Interviewer: The starting design is a nanobody with this sequence: QVQLQESGGGLVQAGGSLRLSCAASGRTSSSFIYGWFRQAPGKEREFVATILWSSGSTYYTDSVKGRFTISRDNAKNTVYLQMNSLKPDDTAVYYCAASPPINGKISNPSNYEYWGQGTQVTVSS

Its target is an S1 motif domain-containing protein from Annadreamyvirus, possibly just one domain: MGTGLVAYDTVYPYQVEAEDYVRFTIDGEVHEGTVLNVDDTVDGIHITLSDDTEGDADIFTLSDDDMVDLLTRETVEI

The two are predicted to dock like this:
Amino acid sequence: MGTGLVAYDTVYPYQVEAEDYVRFTIDGEVHEGTVLNVDDTVDGIHITLSDDTEGDADIFTLSDDDMVDLLTRETVEI
Amino acid sequence: QVQLQESGGGLVQAGGSLRLSCAASGRTSSSFIYGWFRQAPGKEREFVATILWSSGSTYYTDSVKGRFTISRDNAKNTVYLQMNSLKPDDTAVYYCAASPPINGKISNPSNYEYWGQGTQVTVSS
Repeated sequence: MGTGLVAYDTVYPYQVEAEDYVRFTIDGEVHEGTVLNVDDTVDGIHITLSDDTEGDADIFTLSDDDMVDLLTRETVEI
Repeated sequence: QVQLQESGGGLVQAGGSLRLSCAASGRTSSSFIYGWFRQAPGKEREFVATILWSSGSTYYTDSVKGRFTISRDNAKNTVYLQMNSLKPDDTAVYYCAASPPINGKISNPSNYEYWGQGTQVTVSS
């Protein structure tokens, strides 16, 4: 449990898409989750993460220069 | 330096509808998020809905999905909550909230910086 997630790419926030599993750091704290939405705003890029068990959401604001890891729960076949 | 003014509350029969308005003034920006929260007597303030101003993306607590709609009017700098199929359990003081970009739960009232005074909604059976 918790050991089946591996990063397979690192992208800019504007390249993130809904339903991606992601990991990024804000203010020294690591955040992970399934992406619900990505919004480009004047103050940065809003990434909204879901907790599948709560029906709630976390919203984070990243800059164009931040990096986001894309994760997979399964071994990449290629 | 942001003021929020709610309106549209009142008394309505179960099954009825109300539309709440939240007029924002002061130093807002398109990156603000806006929310509606409600507080019934003896309960903690609970999340109802959030809208991201820039994109119009919306989020709802489960108990109001399909019945309530949050929306915005850019020209009037106003957020709305359309409440349909109202139930007695919806009776509460409804608060408008706003914040510049946050990092955290949209459902947590502590993450919102600005608050209105509240408007009473009473749903009679």

With each chain numbered sequentially, rather than by an antibody scheme, how does the binder sit?

Designer: Its CDR3 loop runs along a target strand, G104 and I106 pairing backbone to backbone with target I59 and A57. CDR2 hydrogen-bonds to target N37, D39 and T48, and CDR1 reaches target D43. All structures and binding effects here are computed, not measured.

Interviewer: Binder Y59 hydrogen-bonds to target T48, and I102 rests on target I59. Is Y59F/I102F a stronger binder, a weaker one, or unchanged?

Designer: Stronger, by prediction, so it becomes the incumbent, the design later candidates build on. F59 gives up the hydrogen bond but packs against target L36 and T48, while F102 and now I33 contact target I59. Better nonpolar packing may explain it, though neither substitution is isolated.

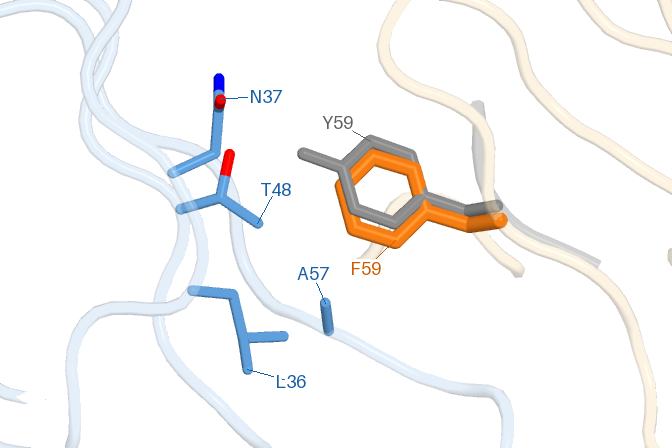
Y59F beside target L36, N37, T48 and A57, with the old side chain gray, the new one orange and target residues blue. Each close-up shows one of several predicted models, with close polar atoms joined by dashes; the discussion ignores those that don't recur across predictions.

Interviewer: L52 touches target I59, and G104 bonds to that residue's backbone. Does L52M/G104S affect binding?

Designer: It seems to: predicted binding weakens. M52 and S104 keep both interactions, so the contacts don't explain the loss.

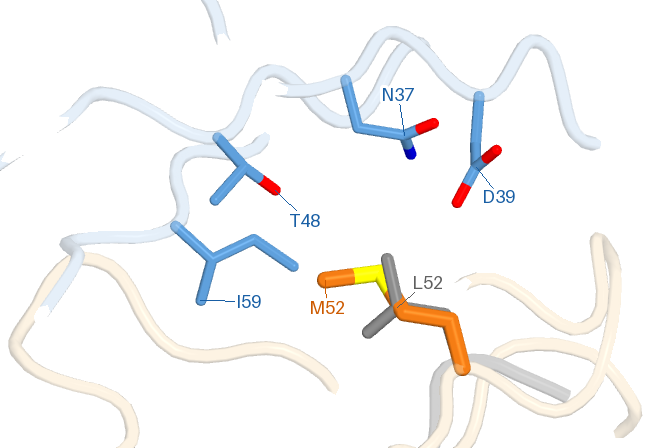
L52M near target N37, D39, T48 and I59.

Interviewer: I33 contacts target I59, N103 meets target F60 and the T61 backbone, and K105 forms salt bridges with target D51 and D58. Does I33L/N103Y/K105R give the target a stronger partner than the incumbent?

Designer: No, a far weaker one is predicted, with no reliable placement. Tyrosine might crowd the strand pairing, but there are no trustworthy contacts to confirm that.

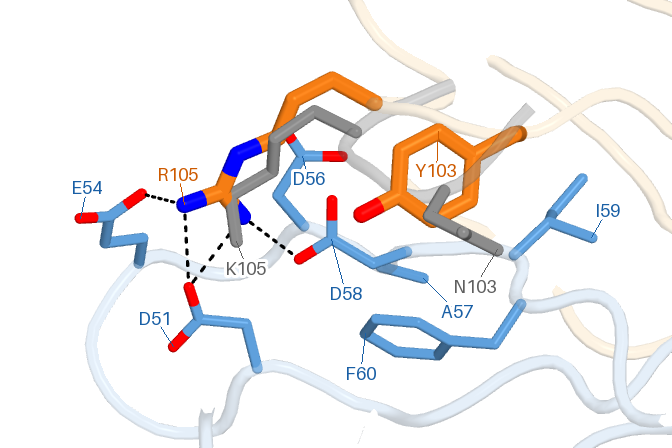
K105R and N103Y with target D51, D58, I59 and F60.

Interviewer: S31 hydrogen-bonds to target T41 and D43, while I33 and F102 lean on target I59. Would S31P/I33S/F102P bind any differently?

Designer: Yes, much more weakly in the prediction, and its position is uncertain. Prolines restrict the backbone and serine offers little nonpolar surface, so both loop shape and packing may suffer.

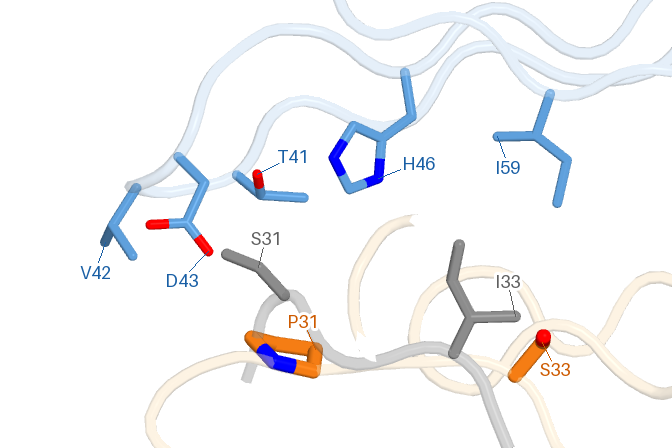
S31P and I33S with target T41, D43, H46 and I59.

Interviewer: S29 grazes target D43, S31 bonds to target T41 and D43, and S55 bonds to target D39. Does binding get worse or better with S29N/S31G/S55T?

Designer: Worse, the prediction suggests. N29 still grazes target D43, G31 only brushes target D43 and H46, and T55 touches target D39 without bonding. The missing hydrogen bonds may contribute.

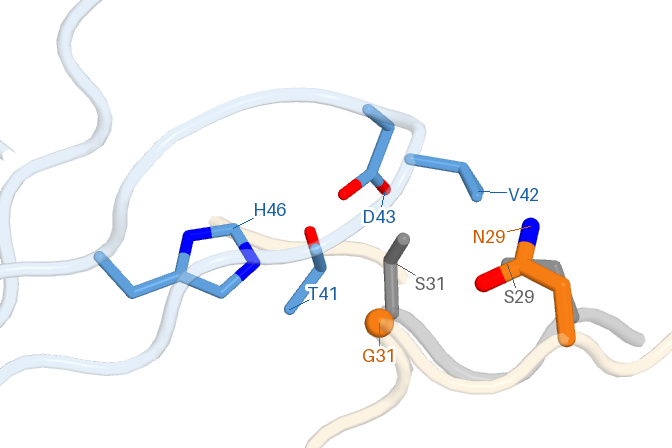
S31G and S29N beside target T41, V42, D43 and H46.

Interviewer: S31N/N103V replaces the serine at target T41 and D43 and the asparagine at target F60 and T61. What is the net effect?

Designer: A large predicted loss, with no dependable binding arrangement. Valine cannot make asparagine's side-chain hydrogen bonds, but either substitution could be responsible.

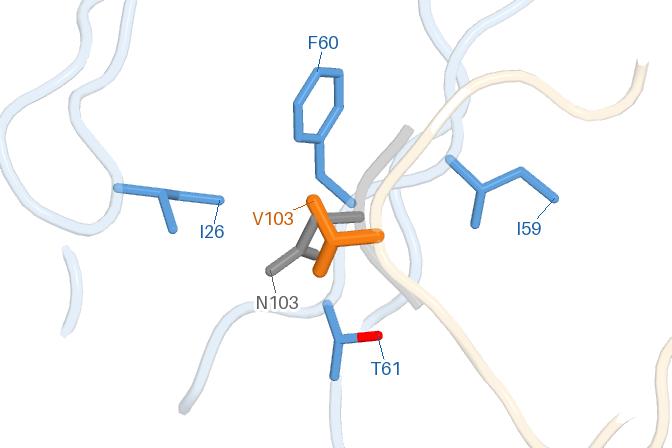
N103V near target I26, I59, F60 and T61.

Interviewer: S31K/N103Q alters those same contacts. Where does it fall: stronger, weaker or unchanged?

Designer: Weaker, as computed, and again without a clear placement. Lysine might seem suited to acidic target D43, and glutamine keeps an amide, so size may matter as well as chemistry.

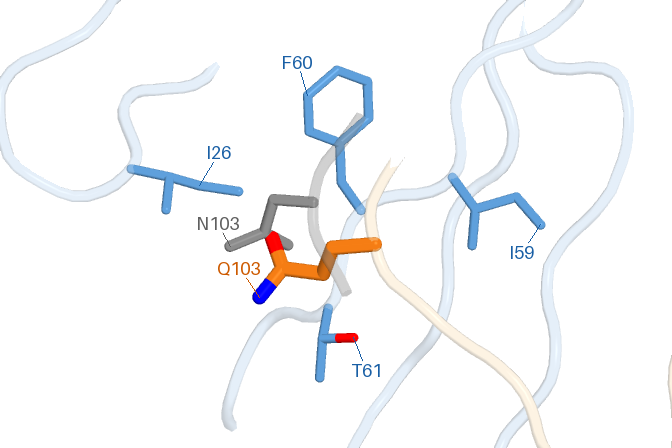
N103Q near target I26, I59, F60 and T61.

Interviewer: S29 skims target D43, G104 pairs with target I59, and S107 hydrogen-bonds to target D56. Tell me whether S29H/G104S/S107T affects binding.

Designer: It appears to: modelled binding weakens sharply, and no convincing pose emerges. Both candidates containing G104S lose, so the loop may need glycine's flexibility, although other substitutions accompany it each time.

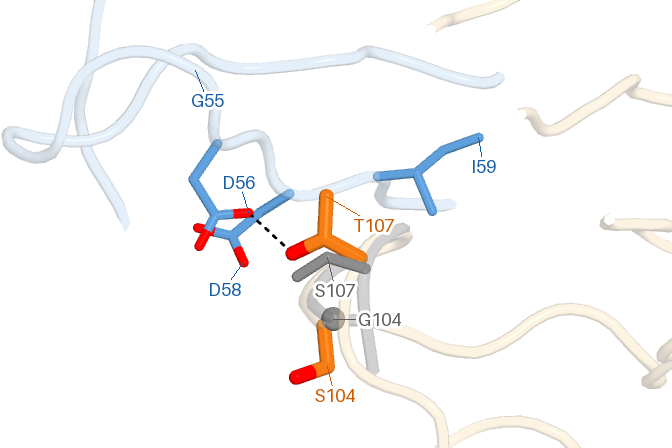
G104S and S107T along target G55, D56, D58 and I59.

Interviewer: S29 lightly touches target D43, S54 bonds to target D39, and P101 now rests on target H46. Does S29D/S54T/P101S make a stronger partner?

Designer: Yes, a far stronger one by prediction, and it becomes the incumbent. D29 grazes target V42, T54 packs against target D39, and S101 against target T61. Binder R27 gains a salt bridge to target D43, although S55 loses its bond to target D39. Removing proline may let CDR3 settle against the strand, but the credit belongs to the set.

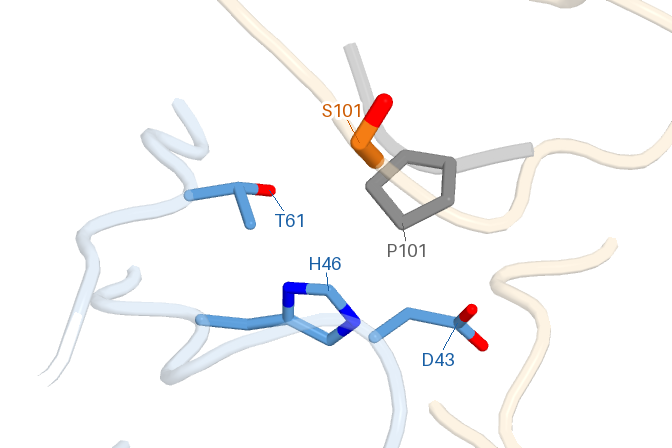
P101S with target D43, H46 and T61.

Interviewer: Here S31 touches target T41 and bonds to target D43, while F102 covers target I59 and bonds through its backbone to target T61. Would S31A/F102H bind differently?

Designer: Yes, it is expected to bind far more weakly. A31 has no lasting contact, H102 keeps target I59 but loses the bonds to target T61, and the R27 salt bridge disappears. The more polar histidine may suit this nonpolar spot poorly, while CDR1 also seems to loosen.

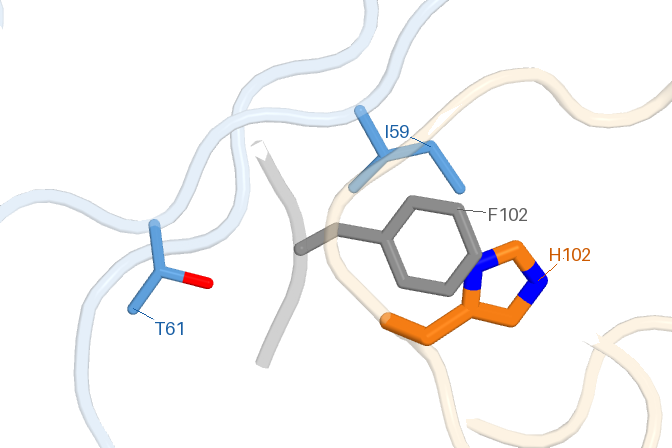
F102H beside target I59 and T61.

Interviewer: F59 lies against target L36 and A57, and K105 bridges to target D51 and D58. Is binding worse or better with F59Y/K105R?

Designer: Most likely worse, as modelled. Y59 loses target L36, while R105 adds a salt bridge to target D56. Binder D62 also comes near the like-charged target E54. Lost packing and repulsion may outweigh the added bridge.

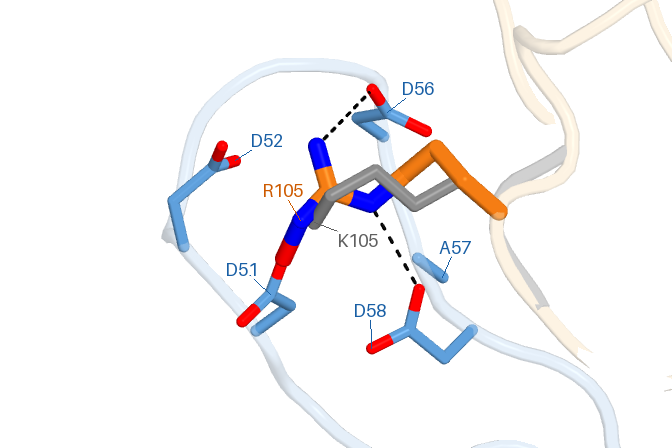
K105R among target D51, D52, D56 and D58.

Interviewer: S31 meets target T41 and D43, F32 brushes target D43, and S107 bonds to target D56. What is the net effect of S31V/F32M/S107N?

Designer: A large net loss in computed binding. The placement is too uncertain to read contacts from, though the small serines may fit where larger side chains cannot.

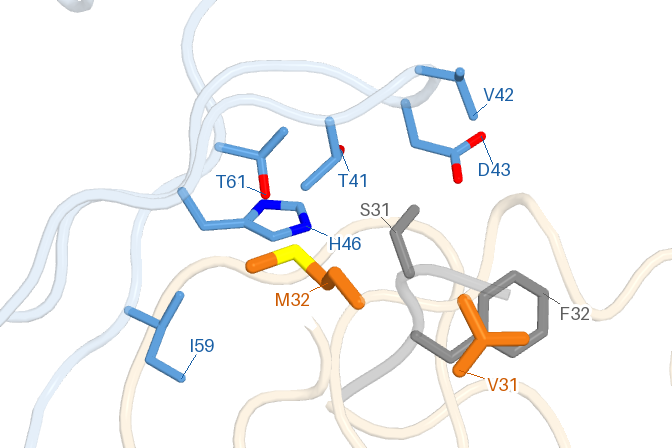
S31V and F32M laid onto the earlier design's pose, near target T41, V42, D43 and H46.

Interviewer: I33 touches target H46 and I59. I106 lies against target D56, A57 and I59, pairing with the A57 backbone. Is I33S/I106G stronger, weaker or unchanged?

Designer: Far weaker in the prediction, with no settled pose. Removing both isoleucines probably strips nonpolar cover from target I59, and glycine may slacken the paired strand.

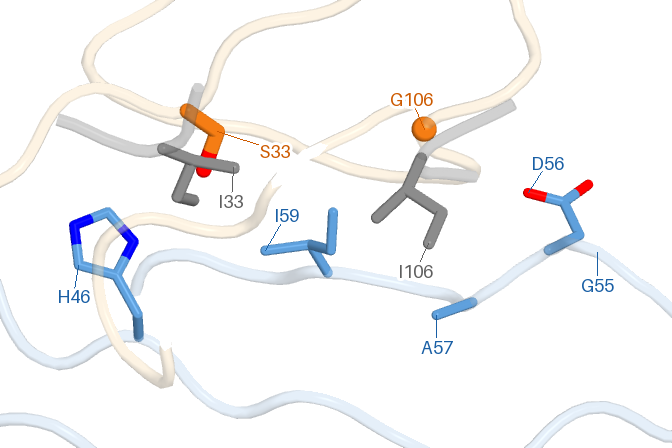
I106G and I33S with target H46, D56, A57 and I59.

Interviewer: I33 contacts target H46 and I59, S101 meets target T61, and K105 pairs with target D51 and D58. Does I33L/S101L/K105R affect binding?

Designer: It seems to: predicted binding drops. L33 keeps only target I59, L101 shifts to target H46, and R105 again adds a bridge to target D56. R27, S31 and T54 lose contacts, suggesting that the fit elsewhere suffers.

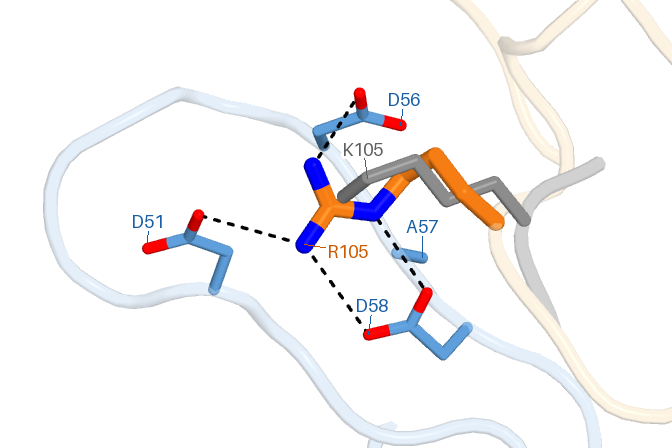
K105R beside target D51, D56, A57 and D58.

Interviewer: D29 only grazes target V42, and L52 rests on target N37 and T48. Does D29Y/L52T give the target a stronger partner?

Designer: Yes, a stronger one is predicted, and it becomes the incumbent. Y29 packs against target V42, while T52 makes only glancing contacts. Neighbouring W53 gains packing on target D39 and T41 and a hydrogen bond to target H46, perhaps because the smaller threonine makes room. The gain comes despite S31 losing its bond to target D43 and I33 losing its packing.

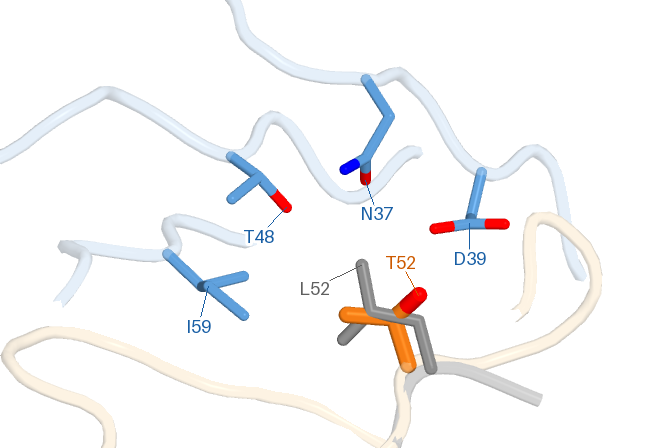
L52T near target N37, D39, T48 and I59.

Interviewer: S55 now hydrogen-bonds to target N37 and D39, and S57 to target N37. Would S55R/S57G bind any differently?

Designer: Yes, more weakly, by prediction. Neither new residue holds a contact, and W53 loses target H46 and I59. Short hydroxyl side chains probably anchor CDR2 here better than a long positive one and a glycine.

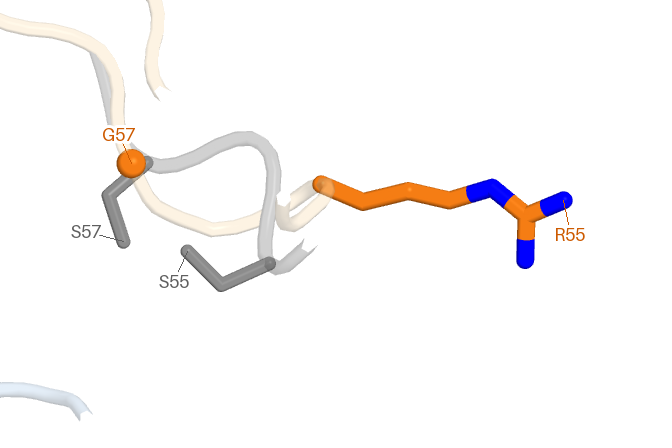
S55R and S57G, with the old binder laid onto the new pose.

Interviewer: Which design is best overall?

Designer: The one carrying S29Y/L52T/S54T/Y59F/P101S/I102F. It is predicted to bind far better than the start, with a confidently modelled interface. Its sequence is: QVQLQESGGGLVQAGGSLRLSCAASGRTYSSFIYGWFRQAPGKEREFVATITWTSGSTFYTDSVKGRFTISRDNAKNTVYLQMNSLKPDDTAVYYCAASPSFNGKISNPSNYEYWGQGTQVTVSS

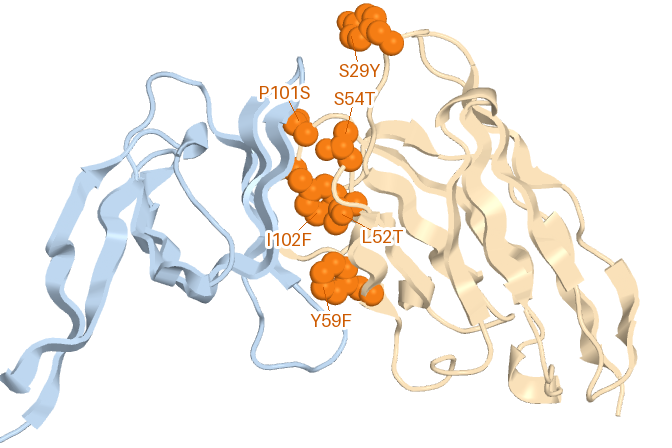
The final complex, target pale blue and binder pale orange, with side chains that differ from the start as orange spheres.

Interviewer: What does this target want from a binder?

Designer: The predictions favor a CDR3 that pairs its backbone with the target strand from A57 to T61. That loop has small S101 and G104, nonpolar F102 and I106 over target I59, and N103 against target F60. K105 and S107 supply a positive charge and a hydroxyl for the acidic target D51, D56 and D58.

In CDR2, they favor short hydroxyl side chains at 54, 55 and 57 for target N37 and D39, a compact T52 beside the broadly packed W53, and phenylalanine at 59 against target L36. In CDR1, aromatic Y29 covers target V42.

They disfavor candidates that replace S31, I33, N103, G104 or S107, or remove the nonpolar bulk at 102 or 106. Every candidate with K105R also loses, even when it adds a salt bridge. Since no substitution appears alone, and the S31 and I33 contacts fade in the best design, these are predicted preferences among combinations rather than rules for single positions.